# A helical minibinder on a YkgJ family cysteine cluster protein

The surface that this 88-residue minibinder covers on its target, a YkgJ family cysteine cluster protein from a Spirochaetota bacterium, is made mostly of loops and the helices beside them. It offers aromatic rings, prolines and aliphatic side chains for packing, and exposed backbone for hydrogen bonds. Every structure and outcome here comes from computation, with nothing measured at the bench.

Target sequence: MIYHNGLNFECQKCGNCCSGIPGYVYLTIDEIKNIARYLGIKPDDFIKKYTLKVIINGEPRLSLIETQNFDCIFYSKNKGCEIYPVRPYQCRSFPFWPANLENHEAWIKVSRLCPGVNRGRYYSAEEIREILLKQPDYNMNYFR

Starting binder sequence: NESPEEVVKRLRRLLREAVVTRDEKELERLLDELREIIKIGEKREDVKKAIGKYIGIDVEDDEANAKELFSFLRNIVEKLSVFRPPIR

Predicted structure:
């Protein structure tokens, strides 16, 4: 494991993972409630305004929506991420994703796009393992 | 020859598939097809205009915006190869 001696990371708020790339940011029910509370709106209103349903391998999930040019709806260049303190776990756990930790080459590729990789806070191997294990179950029958 | 509309439909499909695929060989194949679309847009003005409209960059008689469009598309290809969020 490339993280056996720990790794360093600290978000520099560069926006590269939040902008200019199509993708899904999956949400749990608890995350929806927390973000809605932070924004001062009802969870049902948050779902209507900021999410779409996505079917992945026959299973429904909710994802944040994007702008026409593939920015996260909560991201802008001038303000960064509007919901940064309560951002979803998918975003909060970056860069400690299985694909990024597969080998040194994968970690180097992430470091070329994210200036926070190999900077700032130290994360021990145990901390990284916990982050990997806490990946939420996004298979939610939100209405069932 | 694909119409500009057909190229944009293929671009949309490729992006959607690249976002959700977990197979590294399939991802690389999809990224190669995306690179092919970029080359088509660089050579065909009708395709360039259609892609620009889809992305929201007006490239009509604007060399700087055309360069911005293709830089944006190449950046998408790079990010898709790197930013692979987990799925459970």
């Amino acid at each position: 494991m490339i993280y056996h001696n720990g790794l360093n990371f600290e978000c520099q708020k560069c926006g590269n993972c939040c902008s200019g790339i199509p993708g899904y940011v999956y949400l749990t029910i608890d995350e929806i409630k927390n973000i809605a509370r932070y924004l001062g709106i009802k969870p049902d209103d948050f779902i209507k305004k900021y999410t779409l349903k996505v079917i992945i391998n026959g299973e429904p999930r909710l994802s944040l929506i994007e702008t026409q040019n593939f920015d996260c709806i909560f991201y802008s260049k001038n303000k960064g991420c509007e919901i940064y303190p309560v951002r979803p776990y998918q975003c909060r756990s970056f860069p400690f994703w299985p694909a990024n930790l597969e080998n040194h080459e994968a970690w180097i590729k992430v470091s070329r796009l994210c200036p926070g990789v190999n900077r700032g806070r130290y994360y021990s191997a145990e901390e990284i393992r916990e982050i990997l294990l806490k990946q939420p179950d996004y298979n939610m029958n939100y209405f069932r | 020859n694909e119409s500009p509309e057909e190229v944009v439909k293929r671009l949309r499909r490729l992006l959607r598939e690249a976002v959700v695929t977990r197979d590294e060989k399939e991802l690389e194949r999809l990224l190669d097809e995306l690179r092919e679309i970029i080359k088509i847009g660089e050579k065909r003005e009708d395709v360039k205009k259609a892609i620009g409209k889809y992305i929201g960059i007006d490239v009509e008689d604007d060399e700087a915006n055309a360069k911005e469009l293709f830089s944006f598309l190449r950046n998408i290809v790079e990010k898709l190869s790197v930013f692979r969020p987990p799925i459970r």

The binder's first, third and fourth helices gather around target Pro22 and Phe70. The fourth continues past target Ile21 and Leu113 into a tail that crosses target Trp97 and ends near Arg61. Each variant adds two mutations to the baseline, the best design so far, and is compared with it.

## The helices and the start of the tail

The first variant carries L15Q and R88T. Binder Leu15 rests on target Pro22 and Phe70, while the terminal Arg88 hydrogen-bonds to target Arg61 and Gln135 and lies along Gln135 and Pro136. Predicted affinity falls. Gln15 keeps the same partners, and Thr88 bonds to target Arg61 and Pro136 but loses the packing. A polar amide on a nonpolar patch and a shorter terminal side chain may both cost something.

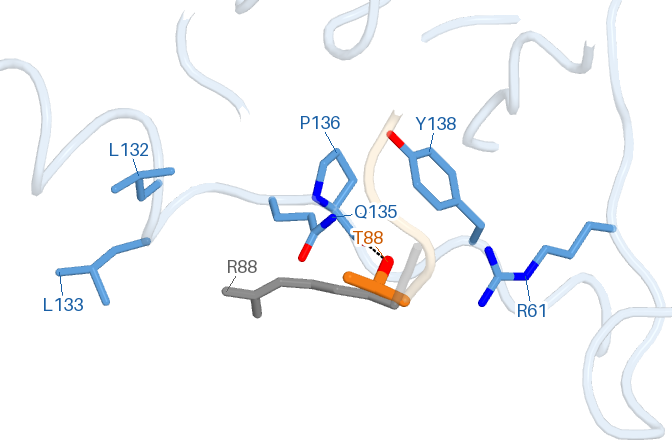
R88T near target Arg61, Gln135 and Pro136, with the old side chain gray, the new one orange and target residues blue. Dashes in these pictures mark polar contacts in a single prediction; the text follows the consensus of the predictions, so the two can differ.

Y54H and K79P replace binder Tyr54, which touches target Gln68 and Phe70, and binder Lys79, which hydrogen-bonds to the backbone of target Asn16 and Ser19. Predicted affinity is far lower. The complex cannot be modelled reliably, so new contacts are unknown, but proline lacks lysine's amino group and could distort the fourth helix.

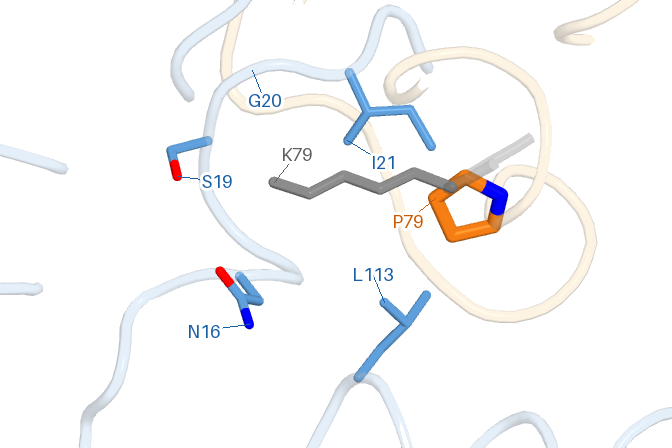
K79P, laid onto the earlier pose, beside target Asn16, Ser19 and Ile21.

I76L and F83A alter binder Ile76, on target Pro22 and Phe70, and binder Phe83, nestled among target Asn16, Cys17, Ile21, Phe94 and Leu113. Predicted affinity falls steeply. Leu76 retains both partners, but Ala83 only grazes the target, and contacts farther along the tail disappear. A vacated pocket is the likeliest explanation.

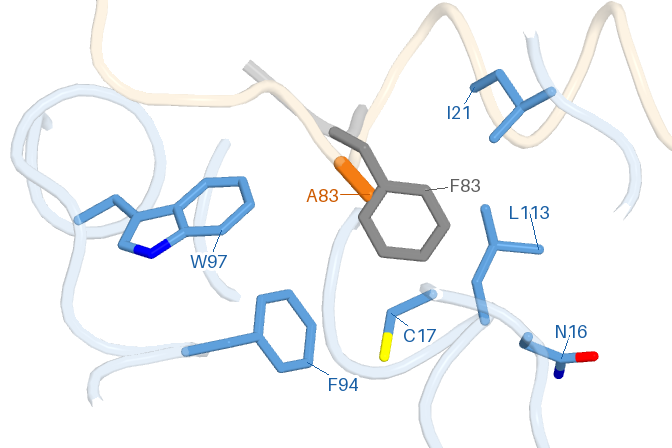
F83A among target Cys17, Ile21, Phe94 and Leu113.

Y54L and I55S change binder Tyr54 and Ile55, third-helix neighbors that both lean on target Phe70. The result is much lower predicted affinity. Leu54 finds no lasting partner and Ser55 merely brushes target Asn69, suggesting that this helix needs its nonpolar hold on the ring.

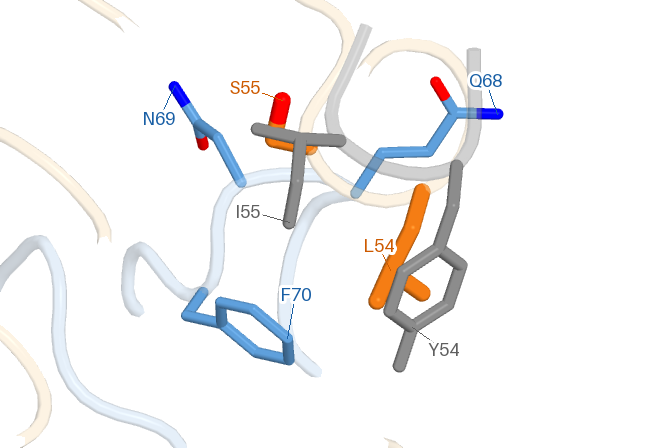
Y54L and I55S beside target Gln68, Asn69 and Phe70.

In the fourth helix, E78V and L80H replace Glu78, which lies against target Leu113, and Leu80, against target Ile21. Predicted affinity falls sharply. Both contacts persist, although binder Lys79 stops packing against target Asn16. Histidine may be too polar here, and valine is a poorer helix former than glutamate.

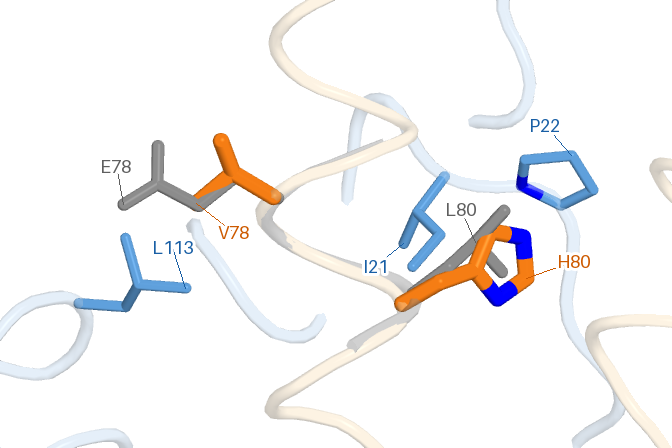
E78V and L80H with target Ile21, Pro22 and Leu113.

Y54E and E78G revisit binder Tyr54, on target Phe70, and binder Glu78, on target Leu113. Predicted affinity is much lower. Glu54 keeps the backbone bond to target Gln68 but leaves Phe70, and Gly78 hardly reaches target Leu113. Lost packing and a more flexible helix could both contribute.

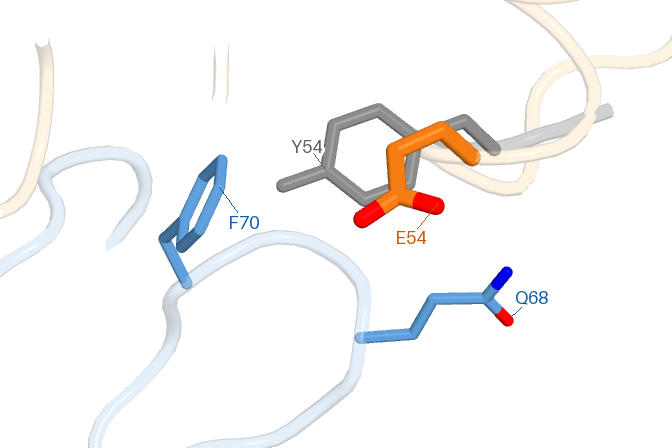
Y54E beside target Gln68 and Phe70.

Y54D and K79Y exchange the same tyrosine on target Phe70 and the lysine bonded to target Asn16 and Ser19. Predicted affinity falls. Asp54 keeps only its backbone bond, while Tyr79 trades the lysine's hydrogen bonds for packing against target Ile21, Arg112 and Leu113. Binder Arg12 now reaches target Gln68 and Phe70, perhaps offsetting some of the loss.

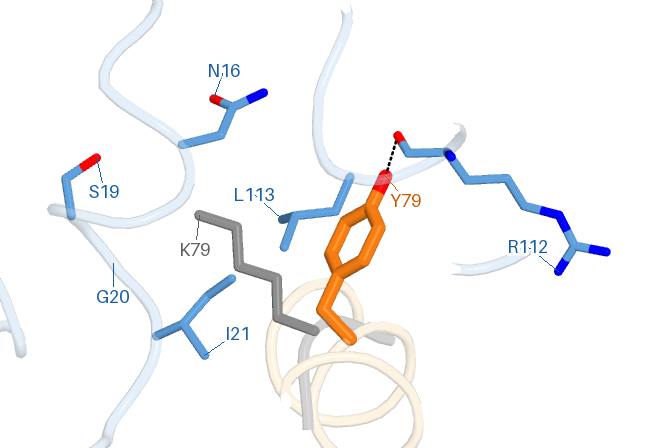
K79Y among target Asn16, Ser19, Ile21, Arg112 and Leu113.

## The Gln68 loop and the Arg61 strand of the target

I55V and I87A shorten binder Ile55, which touches target Phe70, and binder Ile87, which touches target Tyr26. Predicted affinity rises, and this variant becomes the baseline. Val55 only skims the target loop from Gln68 to Phe70, while Ala87 makes a backbone hydrogen bond to target Arg61. Smaller side chains may let the backbone settle more comfortably, but neither mutation can be credited alone.

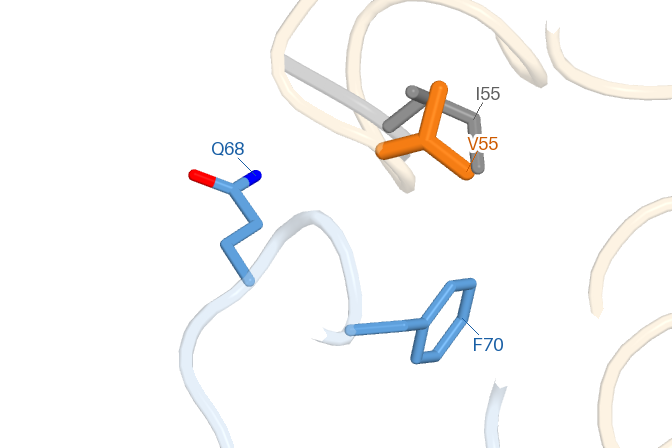
I55V beside target Gln68 and Phe70.

G56F and P86D replace binder Gly56, a loop residue just within reach of target Gln68, and binder Pro86, seated on target Trp97, Pro98 and Gln135. Predicted affinity falls a long way. Phe56 lies against target Gln68, and Asp86 turns to target Tyr26 and forms a salt bridge with Arg61. These gains apparently cannot repay the loss of the proline's seat and of binder Tyr54's packing.

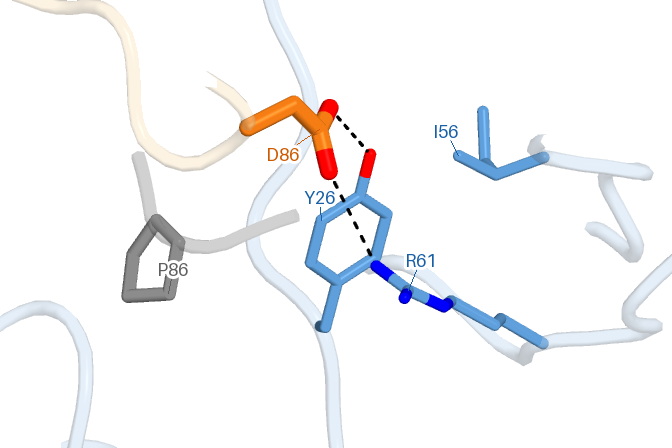
P86D near target Tyr26, Ile56 and Arg61, with the old binder laid onto the new pose.

G56H and R88Y alter the same glycine near target Gln68 and binder Arg88, which in this baseline sits loosely by target Arg61 and Gln135 to Tyr138. Predicted affinity is lower. His56 hydrogen-bonds to target Gln68, and Tyr88 meets target Tyr26, Arg61 and Tyr138. However, binder Lys53 and Tyr54 lose their backbone bonds to target Gln68, which may outweigh the additions.

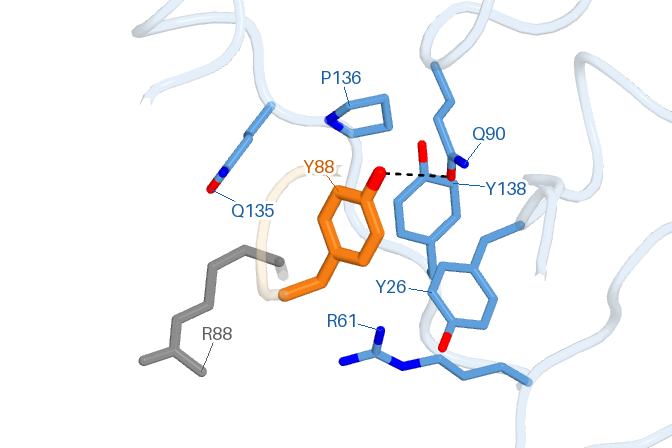
R88Y among target Tyr26, Arg61 and Tyr138.

In the first helix, K9R and V19S change Lys9, which has no regular target partner, and Val19, which covers target Pro22, Gly23 and Tyr24. Predicted affinity is essentially unchanged, and the baseline stays. Arg9 remains unengaged and Ser19 makes only glancing contact. A new salt bridge from binder Arg16 to target Glu66, with binder Val55 settling on target Phe70, may compensate.

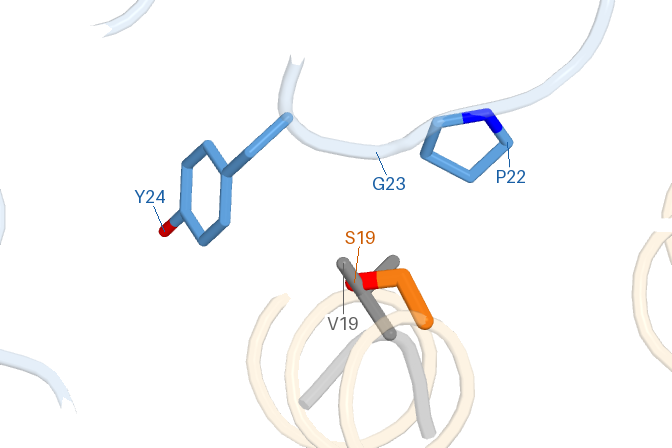
V19S beside target Pro22, Gly23 and Tyr24.

## Around target Trp97 and Phe70

R84P and P85S replace the tail's Arg84, against target Ala99, and Pro85, against target Gln90 and Trp97. A large fall in predicted affinity follows. Both new residues scarcely meet the target, and binder Phe83 and Pro86 also lose contacts. Moving the proline probably changes the shape that fits the tail to this surface.

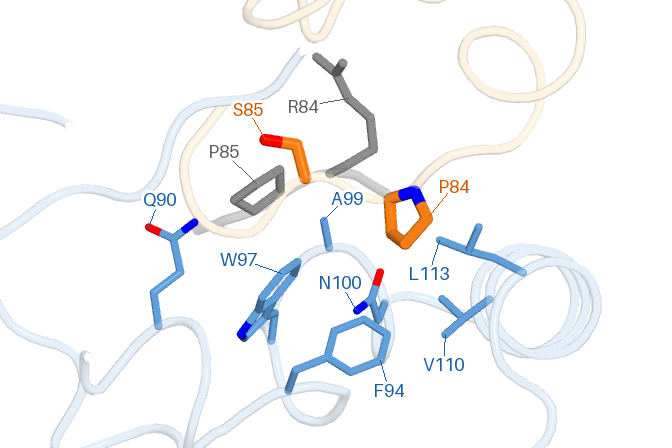
R84P and P85S near target Gln90, Trp97 and Ala99.

V55H and E78I change binder Val55, at the fringe of target Phe70, and binder Glu78, on target Leu113. Predicted affinity is far lower. The new residues pack against those same partners, while binder Lys53 loses its backbone bond to target Gln68. The contacts do not readily explain so large a fall.

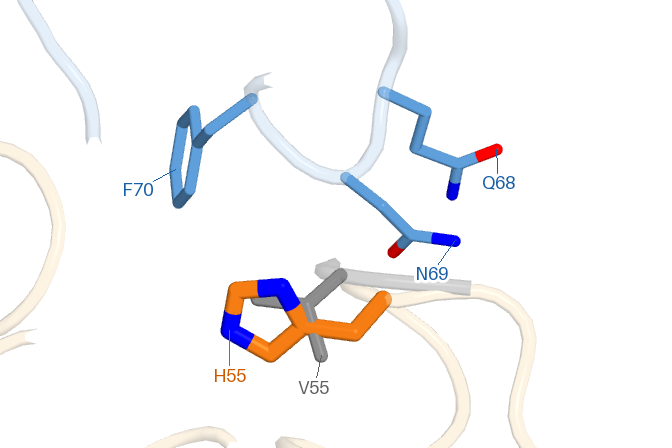
V55H beside target Gln68, Asn69 and Phe70.

L15I and F72Y modify binder Leu15, on target Pro22 and Phe70, and binder Phe72, on target Asn69 and Phe70. Predicted affinity falls. Ile15 keeps its partners, whereas Tyr72 bonds to the backbone of target Asn69 and leaves Phe70. The hydrogen bond may be a poor exchange for contact between rings.

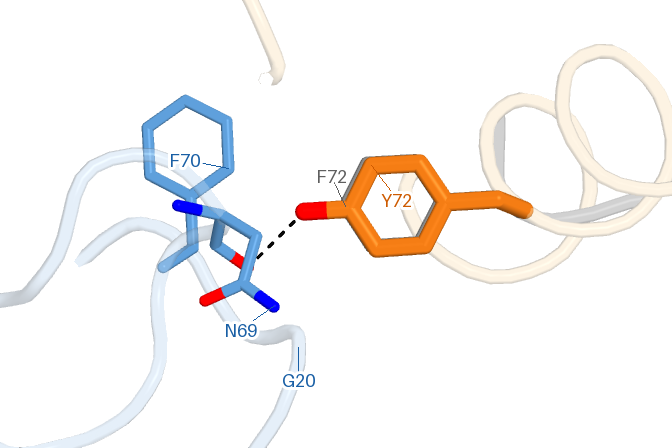
F72Y near target Gly20, Asn69 and Phe70.

L15F and N65K replace the same leucine on target Pro22 and Phe70, and binder Asn65, a fourth-helix residue without a lasting target contact. Predicted affinity is higher, and both mutations join the baseline. Phe15 keeps the leucine's partners and Lys65 stays unengaged. The broader ring plausibly covers the nonpolar patch better, though an effect of the lysine's charge cannot be excluded.

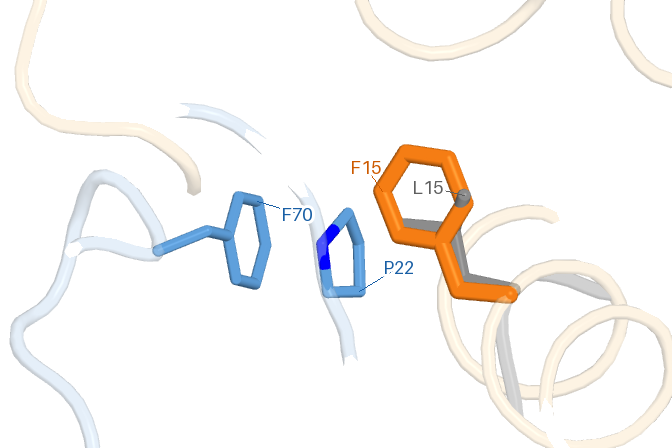
L15F against target Pro22 and Phe70.

## The rim of the interface

V20Y and R88E alter binder Val20, on target Tyr24 and Ile56, and binder Arg88, now backbone-bonded to target Arg61 and resting on Gln135. Predicted affinity falls steeply. Tyr20 gains a hydrogen bond to target Tyr26 but leaves Ile56, and Glu88 retains only the backbone bond. Binder Val19 also slips from target Pro22, so lost packing may be responsible.

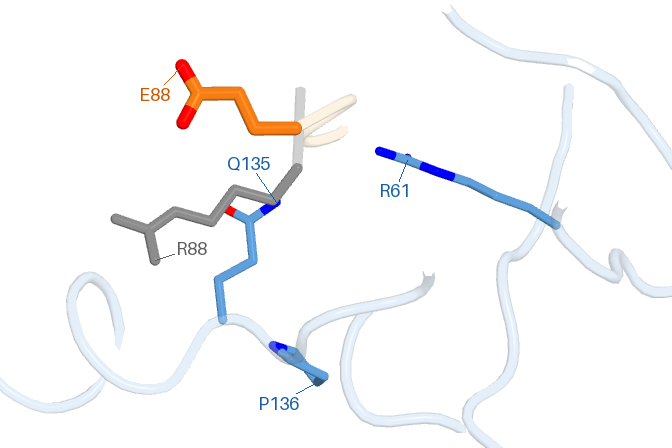
R88E near target Arg61, Gln135 and Pro136.

F72W also comes paired with R88E, replacing the ring on target Asn69 and Phe70 along with the arginine by target Arg61 and Gln135. Again predicted affinity is far lower. Trp72 keeps both partners, but Glu88 is only loosely in touch. The shared mutation suggests that glutamate suits the terminus poorly despite nearby target Arg61, although tryptophan's bulk may matter too.

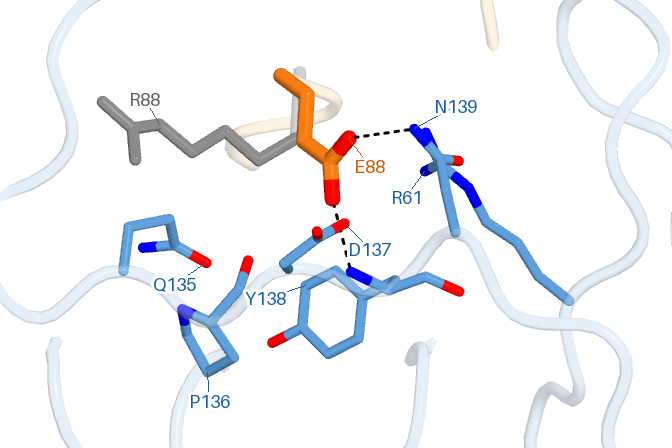
R88E with target Arg61 and the stretch from Gln135 to Asn139.

V19Y and Y54Q change binder Val19, over target Pro22 to Tyr24, and binder Tyr54, on target Phe70. Predicted affinity is lower. Tyr19 reaches target Ile21 and hydrogen-bonds to Gln90 and the Tyr24 backbone, while Gln54 keeps only its backbone bond. The added polar contacts seem not to replace the lost aromatic packing.

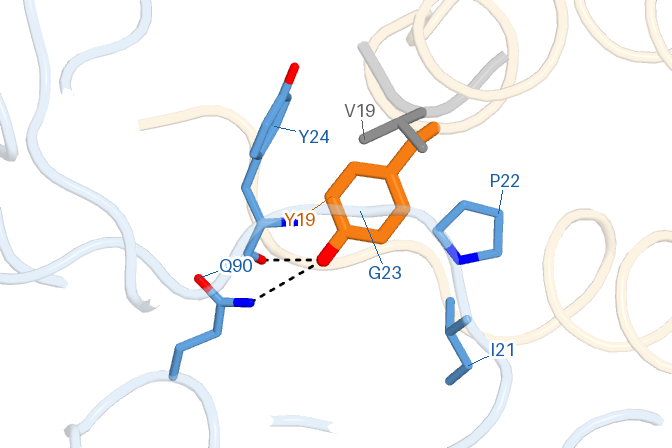
V19Y among target Ile21, Gly23, Tyr24 and Gln90.

Y54F and R84E remove the hydroxyl from binder Tyr54, on target Phe70, and reverse the charge of binder Arg84, on target Ala99. Predicted affinity falls sharply. Both new residues preserve the old contacts, which therefore offer no explanation. The hydroxyl, the charge or both may matter.

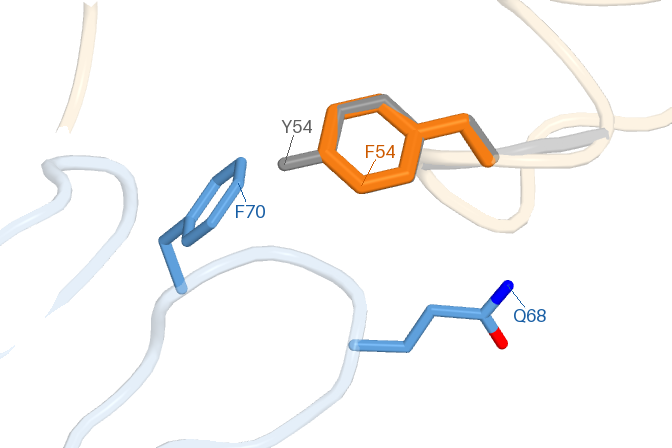
Y54F beside target Gln68 and Phe70.

## The interface as a whole

The best design carries L15F, I55V, N65K and I87A. Its predicted affinity is higher than that of the starting binder, and its interface is modelled with confidence.

Final binder sequence: NESPEEVVKRLRRLFREAVVTRDEKELERLLDELREIIKIGEKREDVKKAIGKYVGIDVEDDEAKAKELFSFLRNIVEKLSVFRPPAR

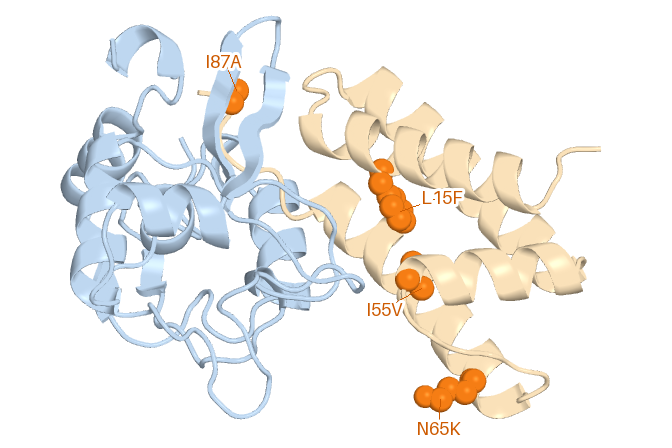
The final complex, with the target pale blue, the binder pale orange and side chains that differ from the start as orange spheres.

Because mutations come in pairs, the preferences of single positions are inferences. The predictions favor a largely nonpolar cover for target Pro22 and Phe70, formed by binder Phe15, Tyr54 and Phe72 with the aliphatic Val55 and Ile76, and edged by backbone bonds to target Gln68. Along the binder's fourth helix, they favor keeping Glu78, a nonpolar Leu80 and Lys79 as a donor to the target backbone. In the tail, they favor the pocket-filling ring of Phe83, prolines at 85 and 86 against target Trp97, and arginines at 84 and 88, with alanine accepted at 87.

The predictions disfavor acidic residues at binder positions 84, 86 and 88, proline or glycine in the contacting part of the fourth helix, and replacement of Tyr54. They also caution against new hydrogen bonds or salt bridges that come at the expense of ring packing or existing backbone bonds.